Interviewer: What chemical problem does this site pose?

Designer: It is two surfaces in one. Strands present greasy and aromatic side chains, which want to be covered by something that fits closely and sheds water. Around them lie loops and a helix end with polar and charged groups, which need hydrogen bonds or opposite charges. A binder has to serve both at once.

Interviewer: And the molecules?

Designer: The target is the molybdopterin synthase sulfur carrier subunit from Planctomycetaceae, a small protein that helps build the molybdenum cofactor. The binder is a nanobody. Everything said here about structure or binding is computed, not measured.

Target sequence: MKVHLTLFAAAQELAGAKTIELDFEQEQINLHELRSALTEKFPAMSALAPHLLFAAGTDYLPPESIITDGDQLVCFPPVSGG

Starting nanobody sequence: QVQLQESGGGLVQAGGSLRLSCAASGSTSSIFGMGWYRQAPGKEREQVAGIDYLDSTKYADSVKGRFTISRDNDTVYLQMNSLKPEDTAVYYCAANVDFEHFRGGRYDYWGQGTQVTVSS

In silico complex, binder last:
Amino acid sequence: MKVHLTLFAAAQELAGAKTIELDFEQEQINLHELRSALTEKFPAMSALAPHLLFAAGTDYLPPESIITDGDQLVCFPPVSGG
Amino acid sequence: QVQLQESGGGLVQAGGSLRLSCAASGSTSSIFGMGWYRQAPGKEREQVAGIDYLDSTKYADSVKGRFTISRDNDTVYLQMNSLKPEDTAVYYCAANVDFEHFRGGRYDYWGQGTQVTVSS
Repeated sequence: MKVHLTLFAAAQELAGAKTIELDFEQEQINLHELRSALTEKFPAMSALAPHLLFAAGTDYLPPESIITDGDQLVCFPPVSGG
Repeated sequence: QVQLQESGGGLVQAGGSLRLSCAASGSTSSIFGMGWYRQAPGKEREQVAGIDYLDSTKYADSVKGRFTISRDNDTVYLQMNSLKPEDTAVYYCAANVDFEHFRGGRYDYWGQGTQVTVSS
């Protein structure tokens, strides 16, 4: 299956791309598997990946979310106050 | 952190067209959505159009069918056709960089505005 991520802020910068596509052998995955795949593809994200937030459109994905083929998600770090 | 610069305003006769541009700079990787607002003298500022990171668009009823918002990377455009004297206003570009503000339709950064004047 395939997952499409739109990346923001530090996630975009560390990946070097605004959008990425991740491939999985499973027909569905959870967020832990998604974070692991990001770290594997982009080792520079190792410190960031546990803190990344994920959403579909305007809806945050809860921790137990199941992701399936063709899902279009956004990925961004938590905002620090400035 | 984000700077917005509008351009493309000017004087045009009724029925004419203008294309506004808004170039974003700075921390542009954080932008979830951008939009256009306008304010005529003595009136409250109103949203004209918006576009988000999914290229989903929205428009004020007063401009539907005449205005088109579009995006190319960090630049947003407003194509304004069939202009009317009532469209005369200062047009402002806006952007949101906070996901919660994006969800609520609130904009965090604003340009200085560009004047659009439509003569009859």

Interviewer: How does the starting nanobody sit?

Designer: Numbers count straight along each chain, not by an antibody scheme. In the binder's CDR1, S29 bonds backbone to backbone with target A9, touches Q12 and hydrogen-bonds E13, while F32 covers F8 and F76. In CDR2, Y53 lies on T6, F8 and V74, and its side chain hydrogen-bonds the backbone of G57. In CDR3, F99 touches A55, T58, Y60 and F76; E100 hydrogen-bonds Y60; F102 touches T58; and R103 reaches the backbone of T58. Framework D74 pairs with K18.

Interviewer: The first trial is F32D+F102N. Does it make this binder stickier to the target?

Designer: No, it is predicted to be far less sticky. F32 covers F8 and F76, and F102 rests on T58; with both replaced, the model finds no dependable placement. A likely reason is that D32 brings negative charge to a greasy, aromatic patch. The two changes come together, so their shares can't be separated.

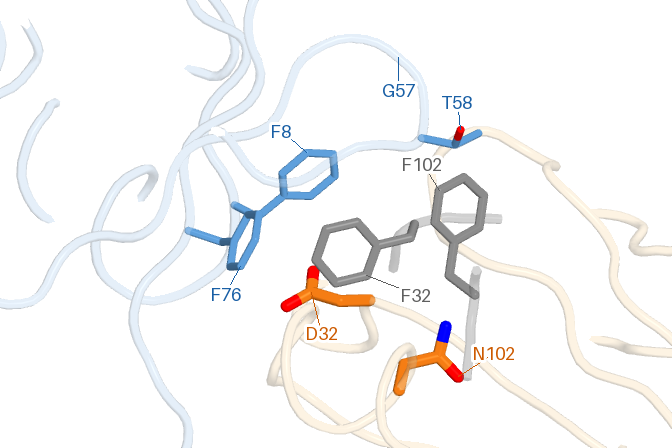
F32D+F102N near target residues F8, G57, T58 and F76, with the old side chains gray, the new ones orange and the target's blue. The close-ups each come from a single predicted structure, whose polar contacts are dashed; a bond that most other predictions lack is treated as absent in the text.

Interviewer: Would ordering S29H+I31T give me a better binder than I have now?

Designer: No, a much worse binder, by prediction. S29 holds A9, Q12 and E13, whereas I31 only grazes F8. The variant has no trustworthy docked arrangement, so those contacts can't be counted on. Histidine's bulk may crowd the spot serine fills, but I31T could equally be to blame.

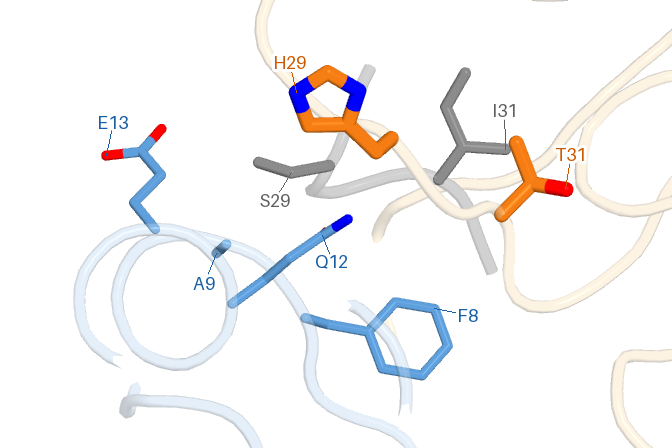
S29H+I31T, drawn with target residues F8, A9, Q12 and E13.

Interviewer: Is S29G+F99L tolerated without loss of affinity?

Designer: No, much affinity is predicted to be lost. G29 has no side chain to offer Q12 or E13. L99 is greasy but smaller than phenylalanine and not aromatic, where F99 touches A55, T58, Y60 and F76. Either could contribute to the loss of a reliable pose; this pair doesn't say which.

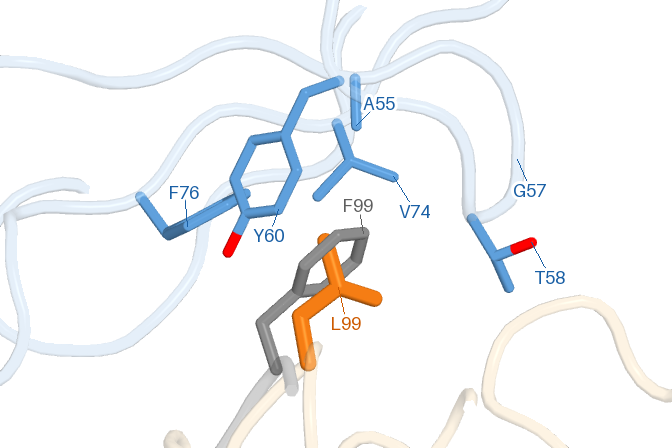
The F99L part of the pair, with target residues A55, G57, T58, Y60, V74 and F76.

Interviewer: How does binding shift, if at all, with S30L+F99L?

Designer: It shifts sharply downward in the predictions. S30 merely brushes F8 and A9, while F99 is a central contact, and again the modelled complex is not settled. The lost aromatic ring at 99 is a reasonable suspect, but F99L has a partner here too, so the case stays open.

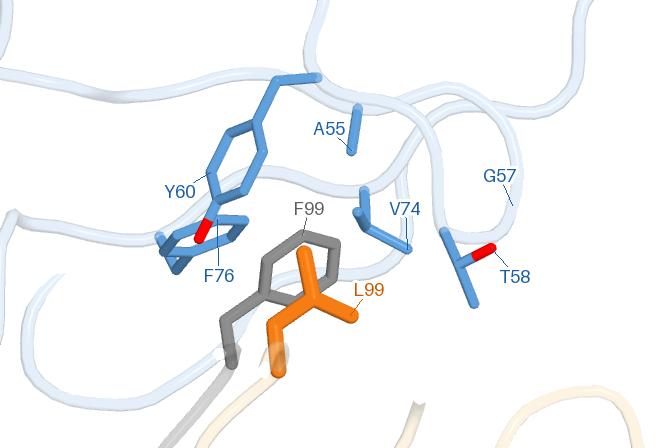
The F99L part of S30L+F99L, with target residues A55, G57, T58, Y60, V74 and F76.

Interviewer: Should I prioritize F32W when choosing which binders to make?

Designer: Yes, prioritize it; binding is predicted to rise. F32 covers F8 and F76, and W32 covers those and V74 as well. There is a price: Y53 loses its hydrogen bond to the backbone of G57, and F102 loses T58. The larger aromatic surface probably outweighs both. F32W is carried forward, so the parent now has W32.

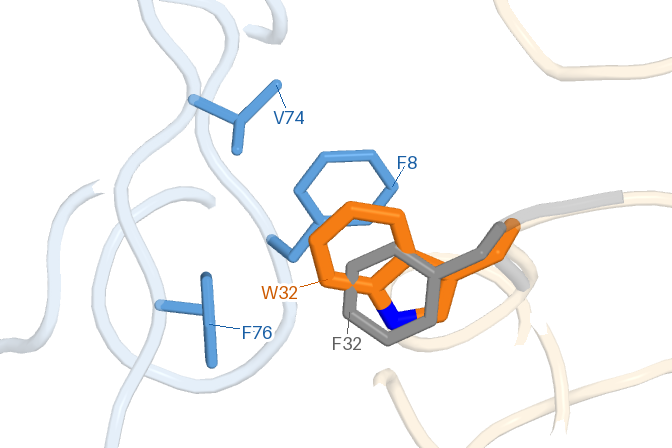
F32W beside target residues F8, V74 and F76.

Interviewer: On that parent, does F99S make the binder stickier?

Designer: No, far less sticky, as predicted. This substitution stands alone, so the fall belongs to it. F99 touches A55, T58, Y60 and F76, and with S99 the model can't place the binder with any certainty. Serine is probably too small and too polar to replace that ring. The parent keeps F99.

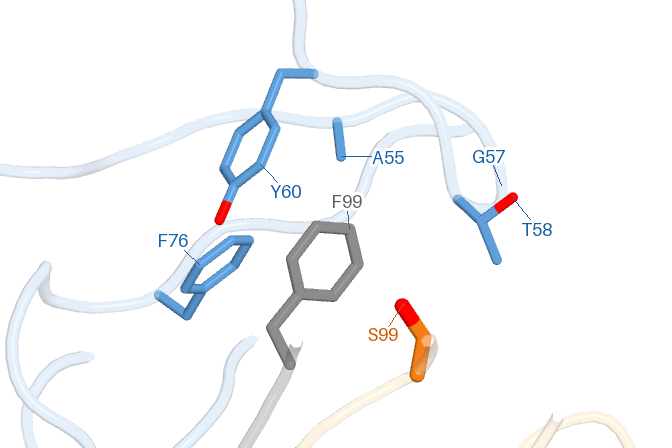
F99S laid onto the earlier design's pose, with target residues A55, G57, T58, Y60 and F76.

Interviewer: Would ordering W32Y+Y53N give me a better binder?

Designer: No, a much worse binder is expected. Y32 still covers F8 and F76 but gives up V74. N53 keeps F8 but drops T6 and V74. F102 regains T58, and R71 no longer sits near the like-charged K18, yet neither gain rescues the design. The likely cause is lost greasy cover, shared between the two positions in some unknown proportion.

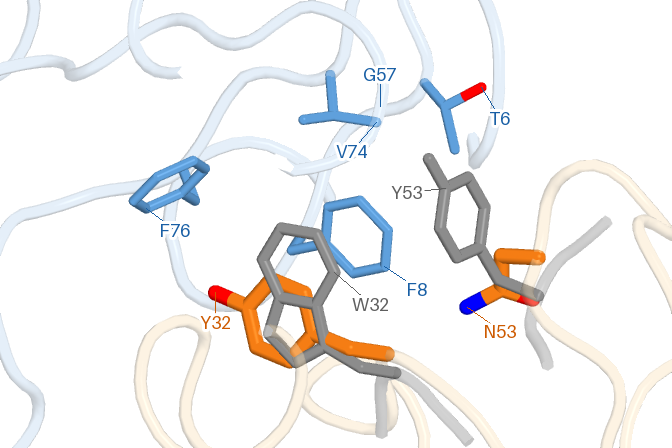
W32Y+Y53N, with target residues T6, F8, G57, V74 and F76.

Interviewer: Is W32I+F99Y tolerated without loss of affinity?

Designer: No, a large loss of affinity is predicted. W32 covers F8, V74 and F76, F99 covers A55, T58, Y60 and F76, and the changed pair leaves no firm binding mode. I32 is greasy but lacks an aromatic ring, which may matter beside F8 and F76. Y99 keeps a ring and adds a polar hydroxyl, and its own effect is hidden by its partner.

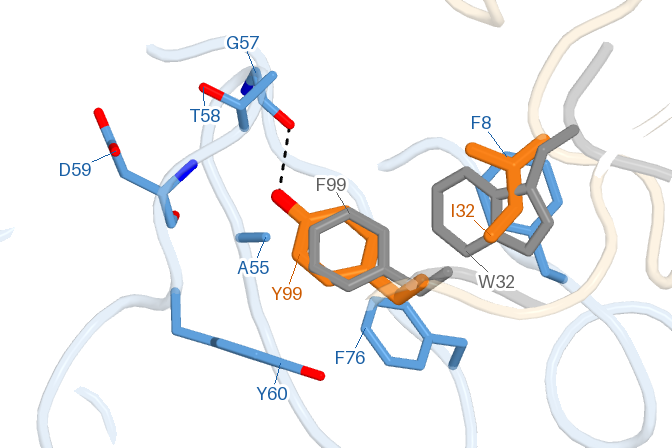
W32I+F99Y, with target residues F8, A55, G57, T58, D59, Y60 and F76.

Interviewer: Then take W32I alone. How does binding shift, if at all?

Designer: It shifts sharply downward, by prediction. The contacts to F8, V74 and F76 are no longer reliably modelled. So W32I is damaging enough without any change at 99, and F99Y remains unjudged. Being greasy doesn't seem to suffice at 32; isoleucine's smaller, non-aromatic side chain is the probable weakness.

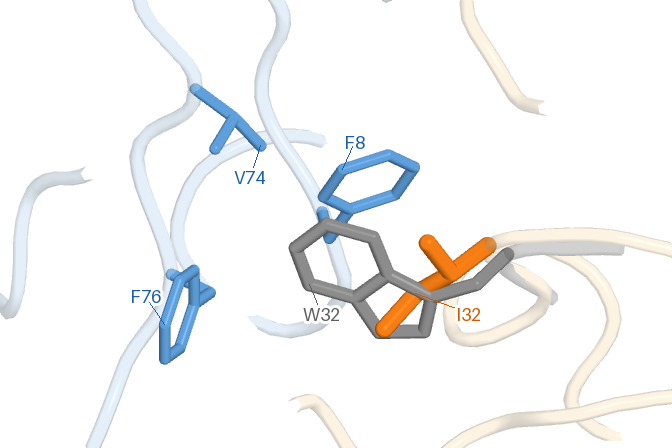
W32I alone, beside target residues F8, V74 and F76.

Interviewer: Should I prioritize Y53K when choosing which binders to make?

Designer: No, deprioritize it; binding is predicted to fall steeply. In the parent, Y53 lies across T6, F8 and V74. With K53 no convincing complex emerges. Lysine's positive charge is probably a poor match for a largely greasy spot, where tyrosine offers a broad ring.

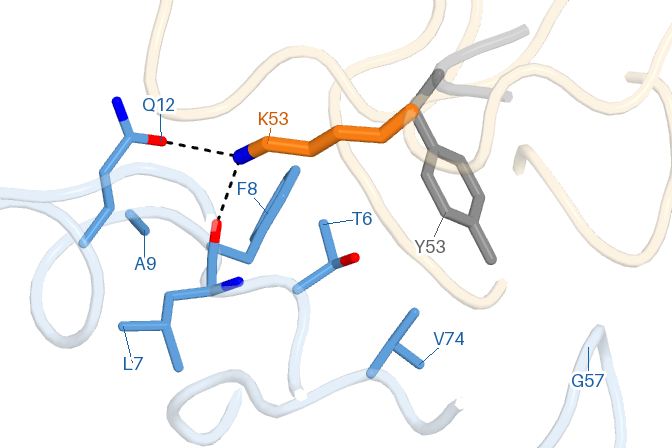
Y53K, with target residues T6, L7, F8, A9, Q12, G57 and V74.

Interviewer: Does I31Y make this binder stickier to the target?

Designer: No, far less sticky, the predictions say. Y31 only skims F8, just as I31 does, but its neighbors change. S29 loses its backbone bond to A9 and its contacts with Q12 and E13. In exchange S30 gains F8 and Q12, and Y53 regains the backbone of G57. The bulkier tyrosine may be displacing the loop around S29. The parent keeps I31.

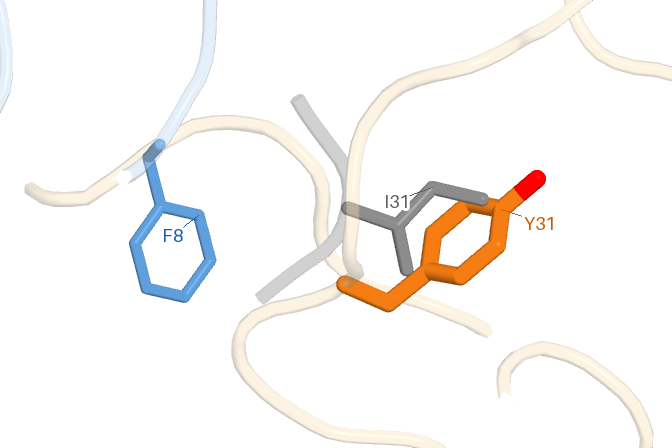
I31Y, with target residue F8.

Interviewer: Would ordering V97A+D98K give me a better binder?

Designer: No, a much worse binder, according to the model. Neither V97 nor D98 has a steady contact with the target, so lost contacts at these positions don't explain the result. One possibility is that they help shape CDR3, since alanine is smaller than valine and lysine reverses aspartate's charge. That is a guess, and the pair can't be split.

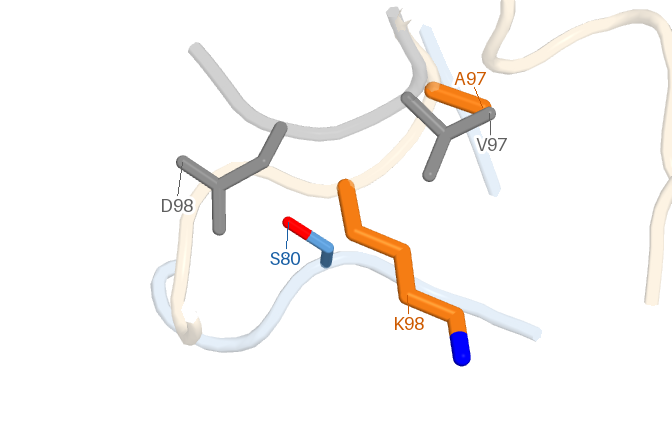
V97A+D98K laid onto the earlier design's pose, with target residue S80.

Interviewer: Is S29H+D98H tolerated without loss of affinity?

Designer: No, some affinity is predicted to be lost, a plain drop and not a collapse. H29 keeps the backbone bond to A9, the contacts with A9 and Q12 and the hydrogen bond to E13, and even touches E13 more closely. H98, like D98, has no steady contact. The contacts therefore don't explain the loss, and neither histidine can be singled out.

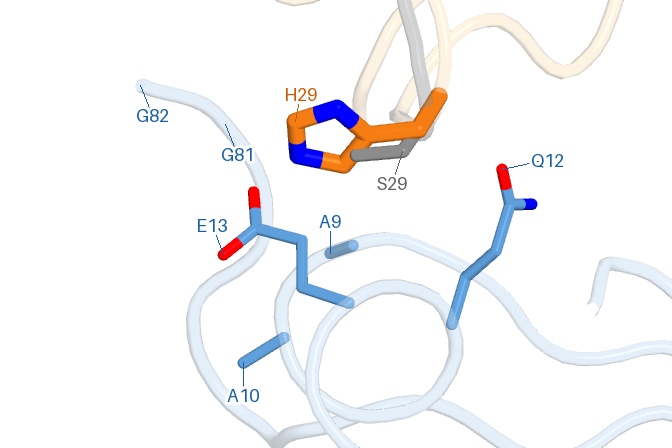
The S29H part of the pair, with target residues A9, A10, Q12, E13, G81 and G82.

Interviewer: How does binding shift, if at all, with E100D+R103H?

Designer: It shifts upward, by prediction, and plainly so. D100 keeps E100's hydrogen bond and contact with Y60, which fits its having the same acidic group on a shorter chain. R103's side chain bonds the backbone of T58; H103's bonds the backbone of G57 instead and still touches T58. F99 also gains V74. The two act together, so neither gets sole credit. Both are carried forward, joining W32 in the parent.

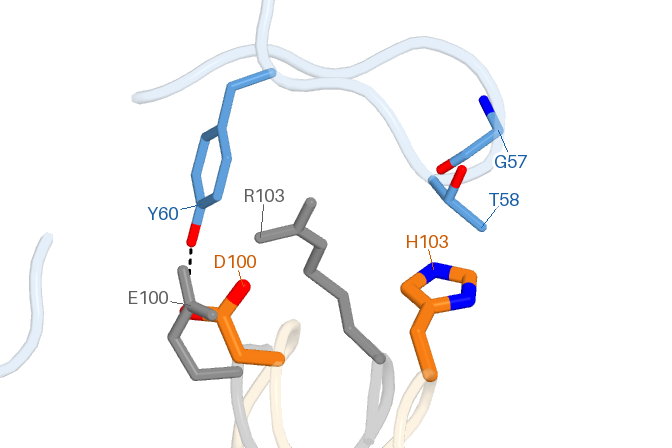
E100D+R103H, with target residues G57, T58 and Y60.

Interviewer: Should I prioritize S30L on this new parent?

Designer: No, deprioritize it; binding is predicted to fall, plainly but not drastically. S30 just brushes A9, while L30 rests on it properly, and D74 regains its salt bridge with K18. On contacts alone this looks like an improvement, so they don't explain the fall. Exposing a greasy leucine near the edge may carry a cost.

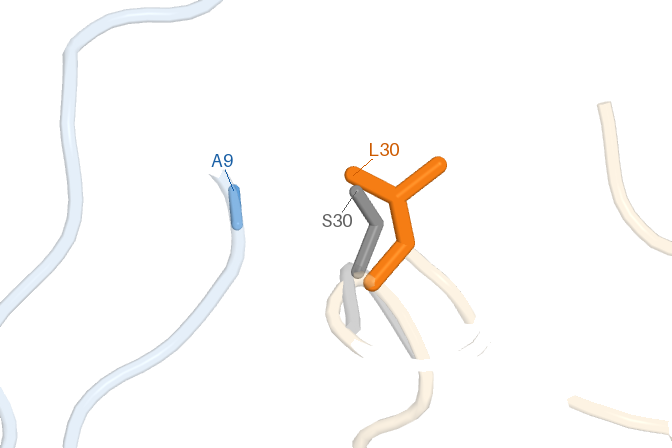
S30L, with target residue A9.

Interviewer: Does H101G make this binder stickier to the target?

Designer: No, about equally sticky, as predicted. Neither H101 nor G101 has a steady contact with the target. S29 gains a touch on E13 and D98 one on V79, with no visible benefit. The side chain at 101 seems to matter little to binding. The parent stays as it is, with H101.

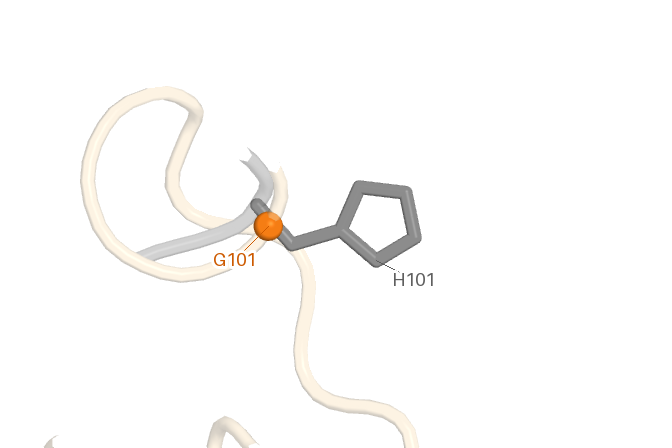
H101G in CDR3, with no target residue close enough to be drawn.

Interviewer: Would ordering G33A+D52S give me a better binder?

Designer: No, a much worse binder is predicted. G33 in CDR1 and D52 in CDR2 don't steadily touch the target, yet changing both leaves no believable pose. Contacts can't explain that. The pair may matter to the shape of the binder's own loops, but which residue counts more is unknown.

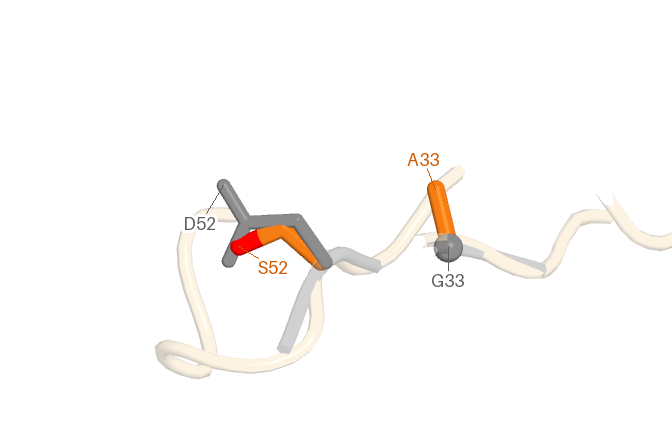
G33A+D52S laid onto the earlier design's pose, with no target residue close enough to be drawn.

Interviewer: So which design stands at the end?

Designer: The parent carrying F32W+E100D+R103H, predicted to bind far better than the starting nanobody, with a confidently modelled interface.

Final nanobody sequence: QVQLQESGGGLVQAGGSLRLSCAASGSTSSIWGMGWYRQAPGKEREQVAGIDYLDSTKYADSVKGRFTISRDNDTVYLQMNSLKPEDTAVYYCAANVDFDHFHGGRYDYWGQGTQVTVSS

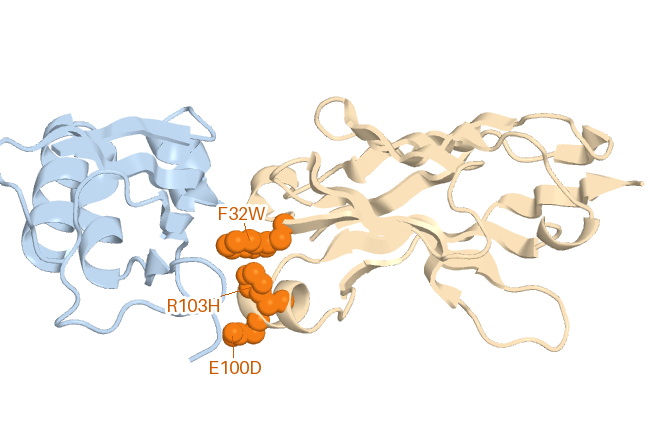
The whole final complex, with the target pale blue, the binder pale orange and the side chains that differ from the start as orange spheres.

Interviewer: What, then, does this target want from a binder?

Designer: The predictions favor large aromatics over the greasy strands. Position 32 does best with tryptophan over F8, V74 and F76; phenylalanine is weaker, and isoleucine fails on its own. Position 99 wants phenylalanine among A55, T58, Y60, V74 and F76. Serine fails there alone, leucine fails in two pairs, and tyrosine is untested by itself. Position 53 favors tyrosine on T6, F8 and V74, and lysine is a clear mistake by these predictions.

Interviewer: And around the edge?

Designer: Keep S29 for A9, Q12 and E13, though its replacements were only ever tried in pairs. Leave I31 and S30 alone, since tyrosine at 31 and leucine at 30 each lower predicted binding. An acid at 100 suits Y60, and aspartate there with histidine at 103 is the favored pair, reaching Y60, T58 and the backbone of G57. Avoid charge or small polar groups in the greasy center, and be wary of altering V97 with D98, or G33 with D52, merely because they don't touch the target. One flaw remains untested: R71 sits near the like-charged K18.